Student: The target is glutamine-hydrolyzing GMP synthase: MPRITIMEAGLVSPELRERHGSYPQMFERMIRAVDESIDFDVVEIAAGEPVPDATGLEAILITGSSAGVHERLVWIPPLEDLVRAAYVRKVPMVGVCFGHQLIAQALGGIVRKSENGWGIGRHVYQVASGNGLIESRHLAVACSHQDQVVEAPQEARTILLSDFTPHAGLLYANGRTLSVQPHPEFDAEYATALCEAREGTVPDVVVAAAKESLAKPLDSATLGGVIARFLTGRTAL

The starting nanobody is: QLQLVESGGGLVQAGGSMRLSCAASRNIATLQMGWHRQAPGKQRELVAKIVFTFTPYADSVKGRFTISRDNTKNTVYLQMNSLKVEDTAVYYCAAYDSSRISEYWGQGTQVTVSS

Predicted complex (target, then binder):
Amino acid sequence: MPRITIMEAGLVSPELRERHGSYPQMFERMIRAVDESIDFDVVEIAAGEPVPDATGLEAILITGSSAGVHERLVWIPPLEDLVRAAYVRKVPMVGVCFGHQLIAQALGGIVRKSENGWGIGRHVYQVASGNGLIESRHLAVACSHQDQVVEAPQEARTILLSDFTPHAGLLYANGRTLSVQPHPEFDAEYATALCEAREGTVPDVVVAAAKESLAKPLDSATLGGVIARFLTGRTAL
Amino acid sequence: QLQLVESGGGLVQAGGSMRLSCAASRNIATLQMGWHRQAPGKQRELVAKIVFTFTPYADSVKGRFTISRDNTKNTVYLQMNSLKVEDTAVYYCAAYDSSRISEYWGQGTQVTVSS
């Protein structure tokens, strides 16, 4: 039985948690829509649980977080060490949003605050030809991020991109590491709630446009399926 | 502030070897350290990085170049073997401190590979 260990690096705000659940619960729902037999372990890193050793982990998923990879949080260096160990051992590993950035930073990329401001709402990403994972030419997915990968690691290639986010999806040379900046685990309701949380911080016109965009269809299930198959070793690369 | 000083460059025959050194003014153990190069008329390109034990290389140098560091001396090395004329460039040492979101660059050292 495949078992995915979810590194919970972020918490859903108390106001939203009752209705929307936790980030691990969003990922569990997303992945079980593809394969109900998958088991999950959750490591509550943001709540203070120690980062585990890579030894014995079968597959790793690193969630989003309101934290930045540059913060001096005590759990960030051990999480980067886990990423490097898992990479060398070729443990299937996926990072989303913060996890995307943390994997890139751990493996020699550079993460910075986006010069384009906040990425929120529904973004349409181009899918690089010959990527081996995704057949669609474009994917529309919700995003919510202030930082982004500005220099991809040497061993990564970009498979999802947009003008706003040139390195929105990274596939690594070990064949077992994948990361995405947008959130396939979000539904439109949760993504809209996060846009509303940015009122007063992000210009009103940007928030309004982001909320309006989320009325259009999302390709979350397509990207979620890619992630689920990648983590369980069912991807034909 | 972090200062980086490269040394070890010069003229070498094709097929030869050379070792570059980069002395840092403070502890480098938690930094991304790397070597970049810029050939005449070309853009600067990554050659190798070292992040703890993880050491990615550019495809053009894999198997010929080795990056290493000695944290007790705050020094990063680039061992270059089987040198080609195409390796002729100014080689720069670089450091990235993710906790301060800061990049640092050395002045560069010329490597010239003659046929």

Which site are we looking at?

Tutor: On the target, it spans helix residues Arg84, Tyr87 and Gln105 to Leu107, strand residues Ile110 to Lys113 and Glu151, and loop residues His70, Arg72, Gly108, Gly109, Gln154 and Glu155. Numbering runs sequentially along each chain, without an antibody scheme. All structures and binding effects here are computed, not measured.

Student: What does the first round, Ser98Arg/Ser99Gly in the binder's CDR3, do?

Tutor: The start has no reliable placement on the target, so neither serine has assignable contacts. The variant is expected to be a weaker binder. Its placement is also uncertain, and the effects of added charge and added flexibility cannot be separated.

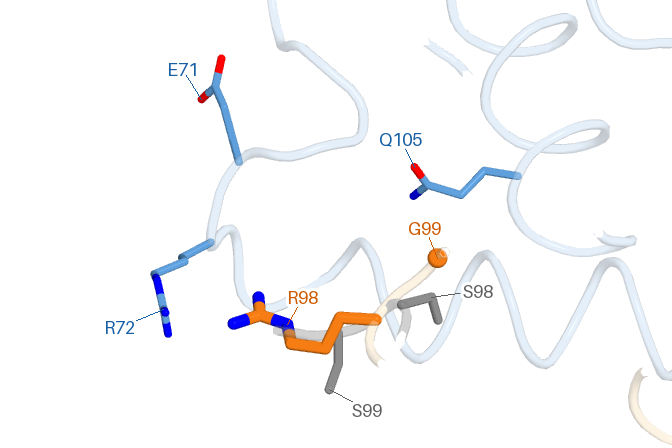
Ser98Arg/Ser99Gly, with the old binder overlaid on the new pose, shows old side chains in gray, new in orange, and target Glu71, Arg72 and Gln105 in blue. The close-ups each come from a single predicted structure, whose polar contacts are dashed; a bond that most other predictions lack is treated as absent in the text.

Student: And Ser99Gly alone?

Tutor: Compared with the start, it too is expected to be a weaker binder. Glycine may loosen the loop, but no dependable pose supports that inference.

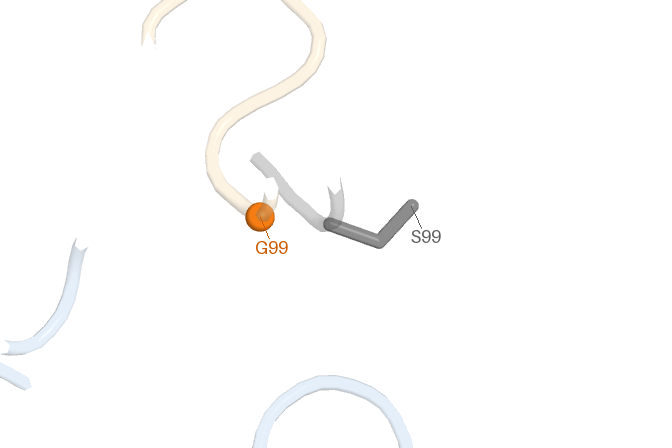
Ser99Gly, with the old binder overlaid on the new pose, has no target residue near enough to draw.

Student: What about Tyr96Ile/Glu103Trp, also in CDR3?

Tutor: This trades an aromatic ring and an acid, both with unknown partners, for a branched hydrocarbon and a large indole. A weaker binder is expected. The pose stays unsettled, and neither replacement can be singled out.

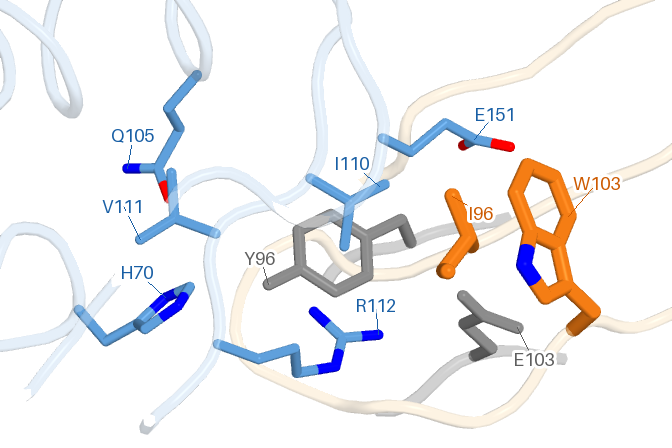
Tyr96Ile/Glu103Trp is shown with target His70, Gln105, Ile110, Val111, Arg112 and Glu151.

Student: How does Tyr57Thr in CDR2 fare?

Tutor: Swapping this ring, whose contacts are unknown, for a small polar side chain is expected to make a weaker binder than the start. There are no trustworthy contacts to explain why.

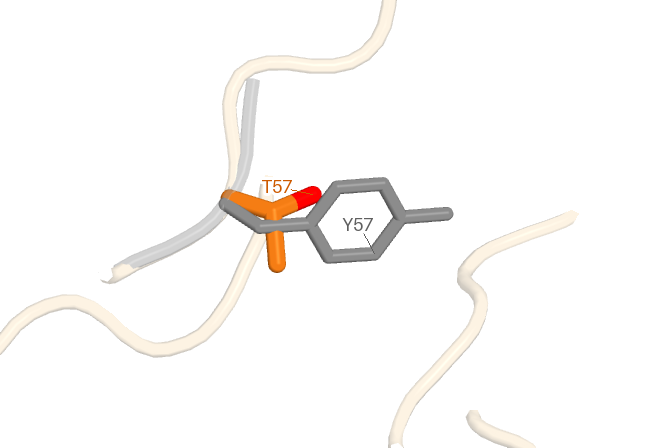
Tyr57Thr, with the old binder overlaid on the new pose, appears without any nearby target residue.

Student: And Tyr96Leu?

Tutor: Leucine keeps hydrophobic bulk but gives up the ring and hydroxyl. The result is expected to be a weaker binder. Either feature may matter, though the binding geometry remains unresolved.

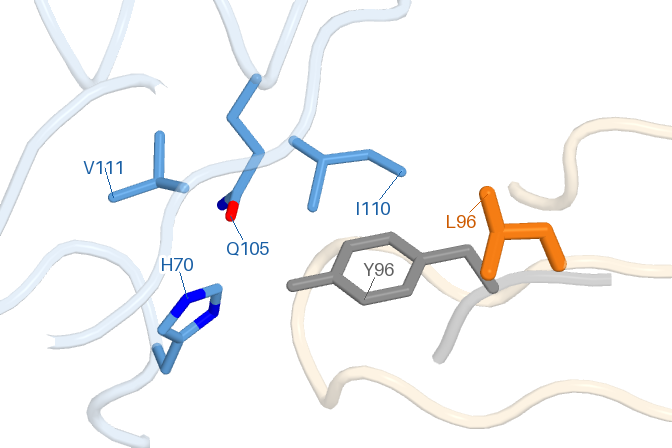
Tyr96Leu is shown with target His70, Gln105, Ile110 and Val111.

Student: What happens with Phe54Tyr in CDR2?

Tutor: It adds a hydroxyl to a ring with no established partners. Relative to the start, the expectation is a weaker binder, again without a clear pose to interpret.

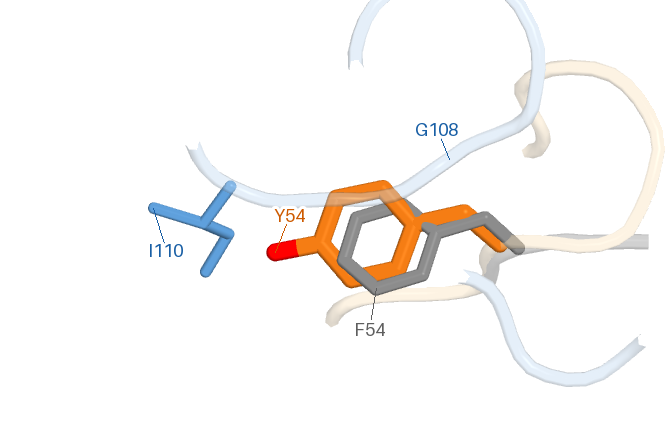
Phe54Tyr, with the old binder overlaid on the new pose, appears beside target Gly108 and Ile110.

Student: And Phe54Ser?

Tutor: Removing the ring is also expected to give a weaker binder. Both replacements make the position more polar, which might be the cost, but this variant cannot be placed reliably either.

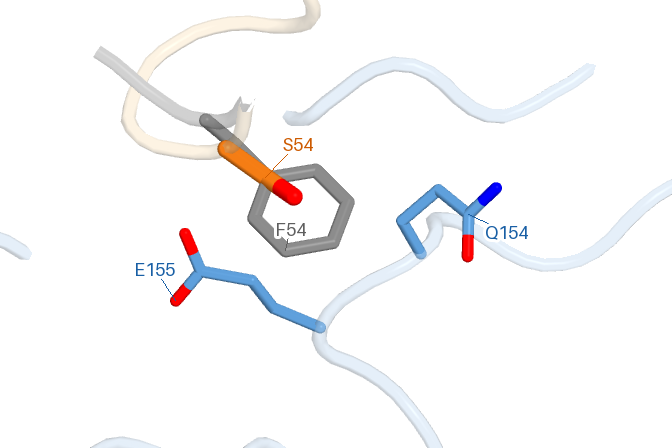
Phe54Ser, with the old binder overlaid on the new pose, appears beside target Gln154 and Glu155.

Student: What does Phe52Gly/Arg100Glu do?

Tutor: It removes a CDR2 ring and reverses a CDR3 charge in the start, where neither has defined contacts. This variant is expected to be a far stronger binder and becomes the best design so far, so both replacements carry forward.

There is now a credible pose, in which Gly52 grazes target Arg84 and Glu100 just reaches target Arg72. Losing the ring may relieve crowding, and reversing the charge may remove repulsion between arginines. Neither replacement is tested alone, so the credit stays with the pair.

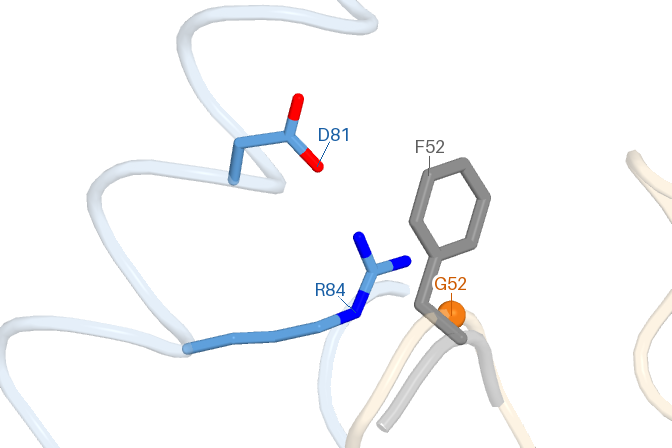
Phe52Gly is shown with target Asp81 and Arg84.

Student: On that design, what about Ile101Gln in CDR3?

Tutor: Ile101 rests against target His70 and Arg112. With glutamine, the design is expected to be a stronger binder, making it the best design so far.

Gln101 keeps the His70 contact and hydrogen bonds to the backbone of target Val111, while its own backbone bonds to Arg112. Binder Ser98 loses a backbone hydrogen bond to His70, but the new bonds to the target strand plausibly outweigh that.

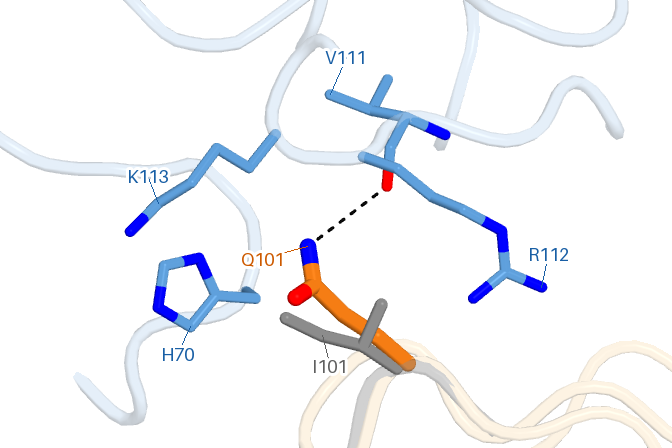
Ile101Gln is shown with target His70, Val111, Arg112 and Lys113.

Student: How does Ser99Gly behave in this background?

Tutor: Here Ser99 lies against target Arg72 and hydrogen bonds to it. The variant is expected to bind about equally well, and serine is retained. Gly99 only brushes target His70, so the Arg72 contacts seem dispensable. Since the same replacement is unfavorable in the start, its effect appears to depend on the surrounding design.

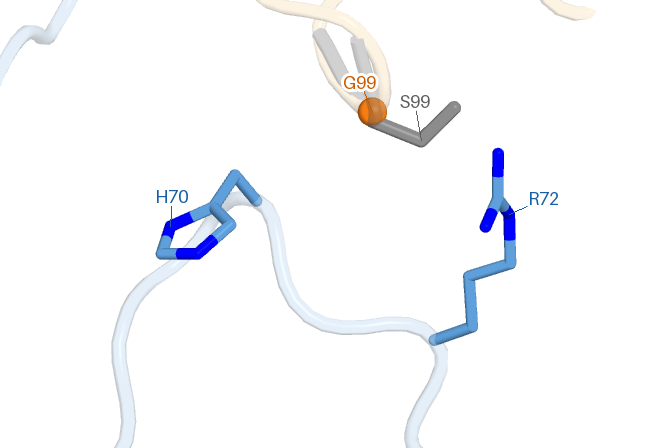
Ser99Gly is shown with target His70 and Arg72.

Student: What about Phe54Thr?

Tutor: Phe54 nestles among target Arg84, Tyr87, Leu107 and Glu155. Against the best design so far, this is expected to be a far weaker binder.

Threonine reaches only Arg84 and Leu107. Elsewhere, binder Gln101 loses its bond to target Val111, and binder Ser98 trades packing against target Gln105 for a hydrogen bond. A small polar side chain probably cannot cover the surface that the broad, nonpolar ring does.

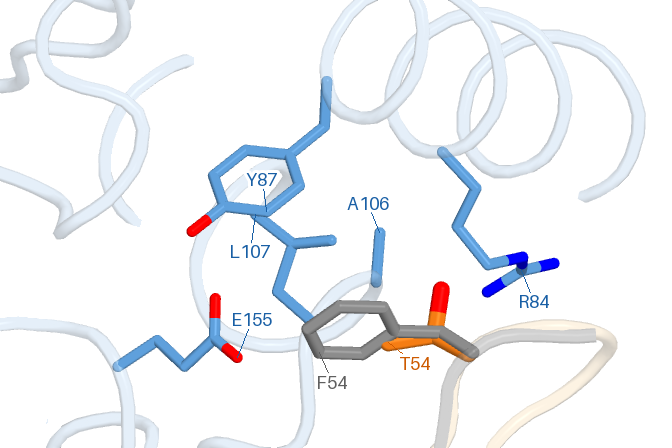
Phe54Thr is shown with target Arg84, Tyr87, Ala106, Leu107 and Glu155.

Student: And Gln101Asp?

Tutor: Gln101 touches target His70 and makes hydrogen bonds with Val111 and Arg112. Aspartate is expected to give a weaker binder, so glutamine stays.

Asp101 leans on Arg112 and forms a salt bridge with it, and binder Glu100 gains another with target Arg72. However, the His70 contact and both hydrogen bonds disappear, as does the bond from binder Tyr96 to the Val111 backbone. The charge pairs apparently do not repay those losses.

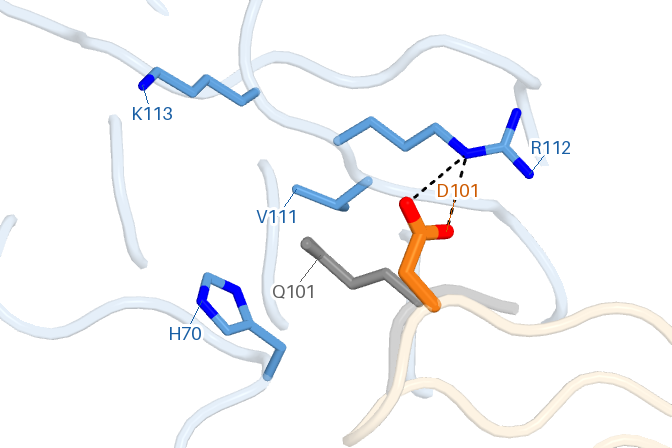
Gln101Asp is shown with target His70, Val111, Arg112 and Lys113.

Student: What does the round with Lys49Ser in CDR2 show?

Tutor: Lys49 donates a hydrogen bond to the backbone of target Gly108. The serine variant is expected to be a weaker binder and is not kept. Ser49 makes no lasting target contact, probably because it is too short, and a new bond from the backbone of binder Leu46 to target Gln154 does not appear to compensate.

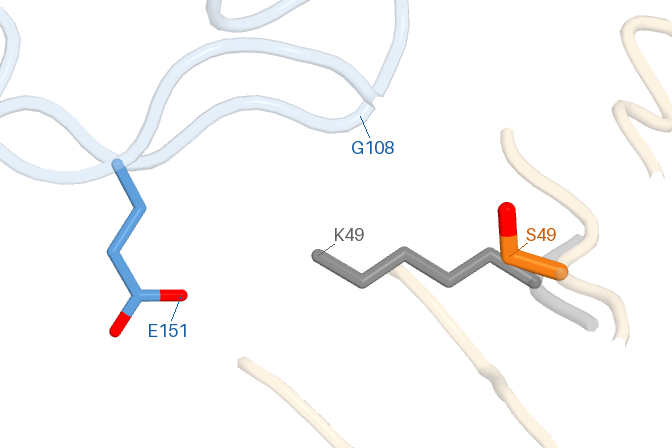
Lys49Ser is shown with target Gly108 and Glu151.

Student: And Gln101Arg?

Tutor: Again, glutamine's partners are target His70, Val111 and Arg112. A binder of similar strength is expected, leaving the best design so far unchanged.

Arg101 packs against His70 and Arg112, hydrogen bonds to His70, keeps its backbone bond to Arg112 and forms a salt bridge with target Asp147. These may offset the lost Val111 bond. Glutamine and arginine both combine His70 packing with the backbone bond to Arg112, which may be what sets them above isoleucine and aspartate.

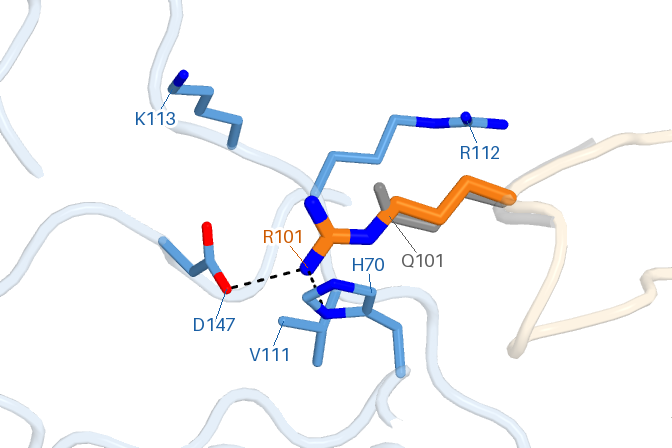
Gln101Arg is shown with target His70, Val111, Arg112, Lys113 and Asp147.

Student: Which design is best overall?

Tutor: Phe52Gly/Arg100Glu/Ile101Gln, which has a confidently modelled interface and is expected to be a far stronger binder than the start. Its sequence is: QLQLVESGGGLVQAGGSMRLSCAASRNIATLQMGWHRQAPGKQRELVAKIVGTFTPYADSVKGRFTISRDNTKNTVYLQMNSLKVEDTAVYYCAAYDSSEQSEYWGQGTQVTVSS

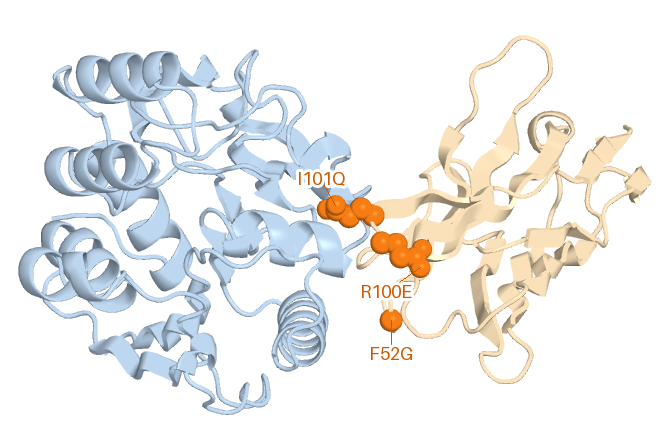
The whole complex shows the target in pale blue and the binder in pale orange, with the side chains changed by Phe52Gly/Arg100Glu/Ile101Gln as orange spheres.

Student: So what does this target want from a binder?

Tutor: The predictions favor a nonpolar ring at binder position 54, against target Arg84, Tyr87, Leu107 and Glu155, and a long hydrogen bond donor at 49 to reach target Gly108. At 101 they favor glutamine or arginine, polar side chains that reach target His70. They also favor Gly52 and Glu100 as a pair, and tyrosine at 96, which lies on target Ile110 and bonds to the Val111 backbone.

Binder Gln32 bonds to the target backbone at Gln105 and Gly109, and binder Glu103 forms a salt bridge with target Arg112, though no round isolates either. Ser99 looks more forgiving in this interface.

The predictions argue against shortening Lys49, making position 54 smaller or more polar, removing the ring at 57 or 96, or using aspartate at 101, which gains salt bridges at the expense of hydrogen bonds to the target strand.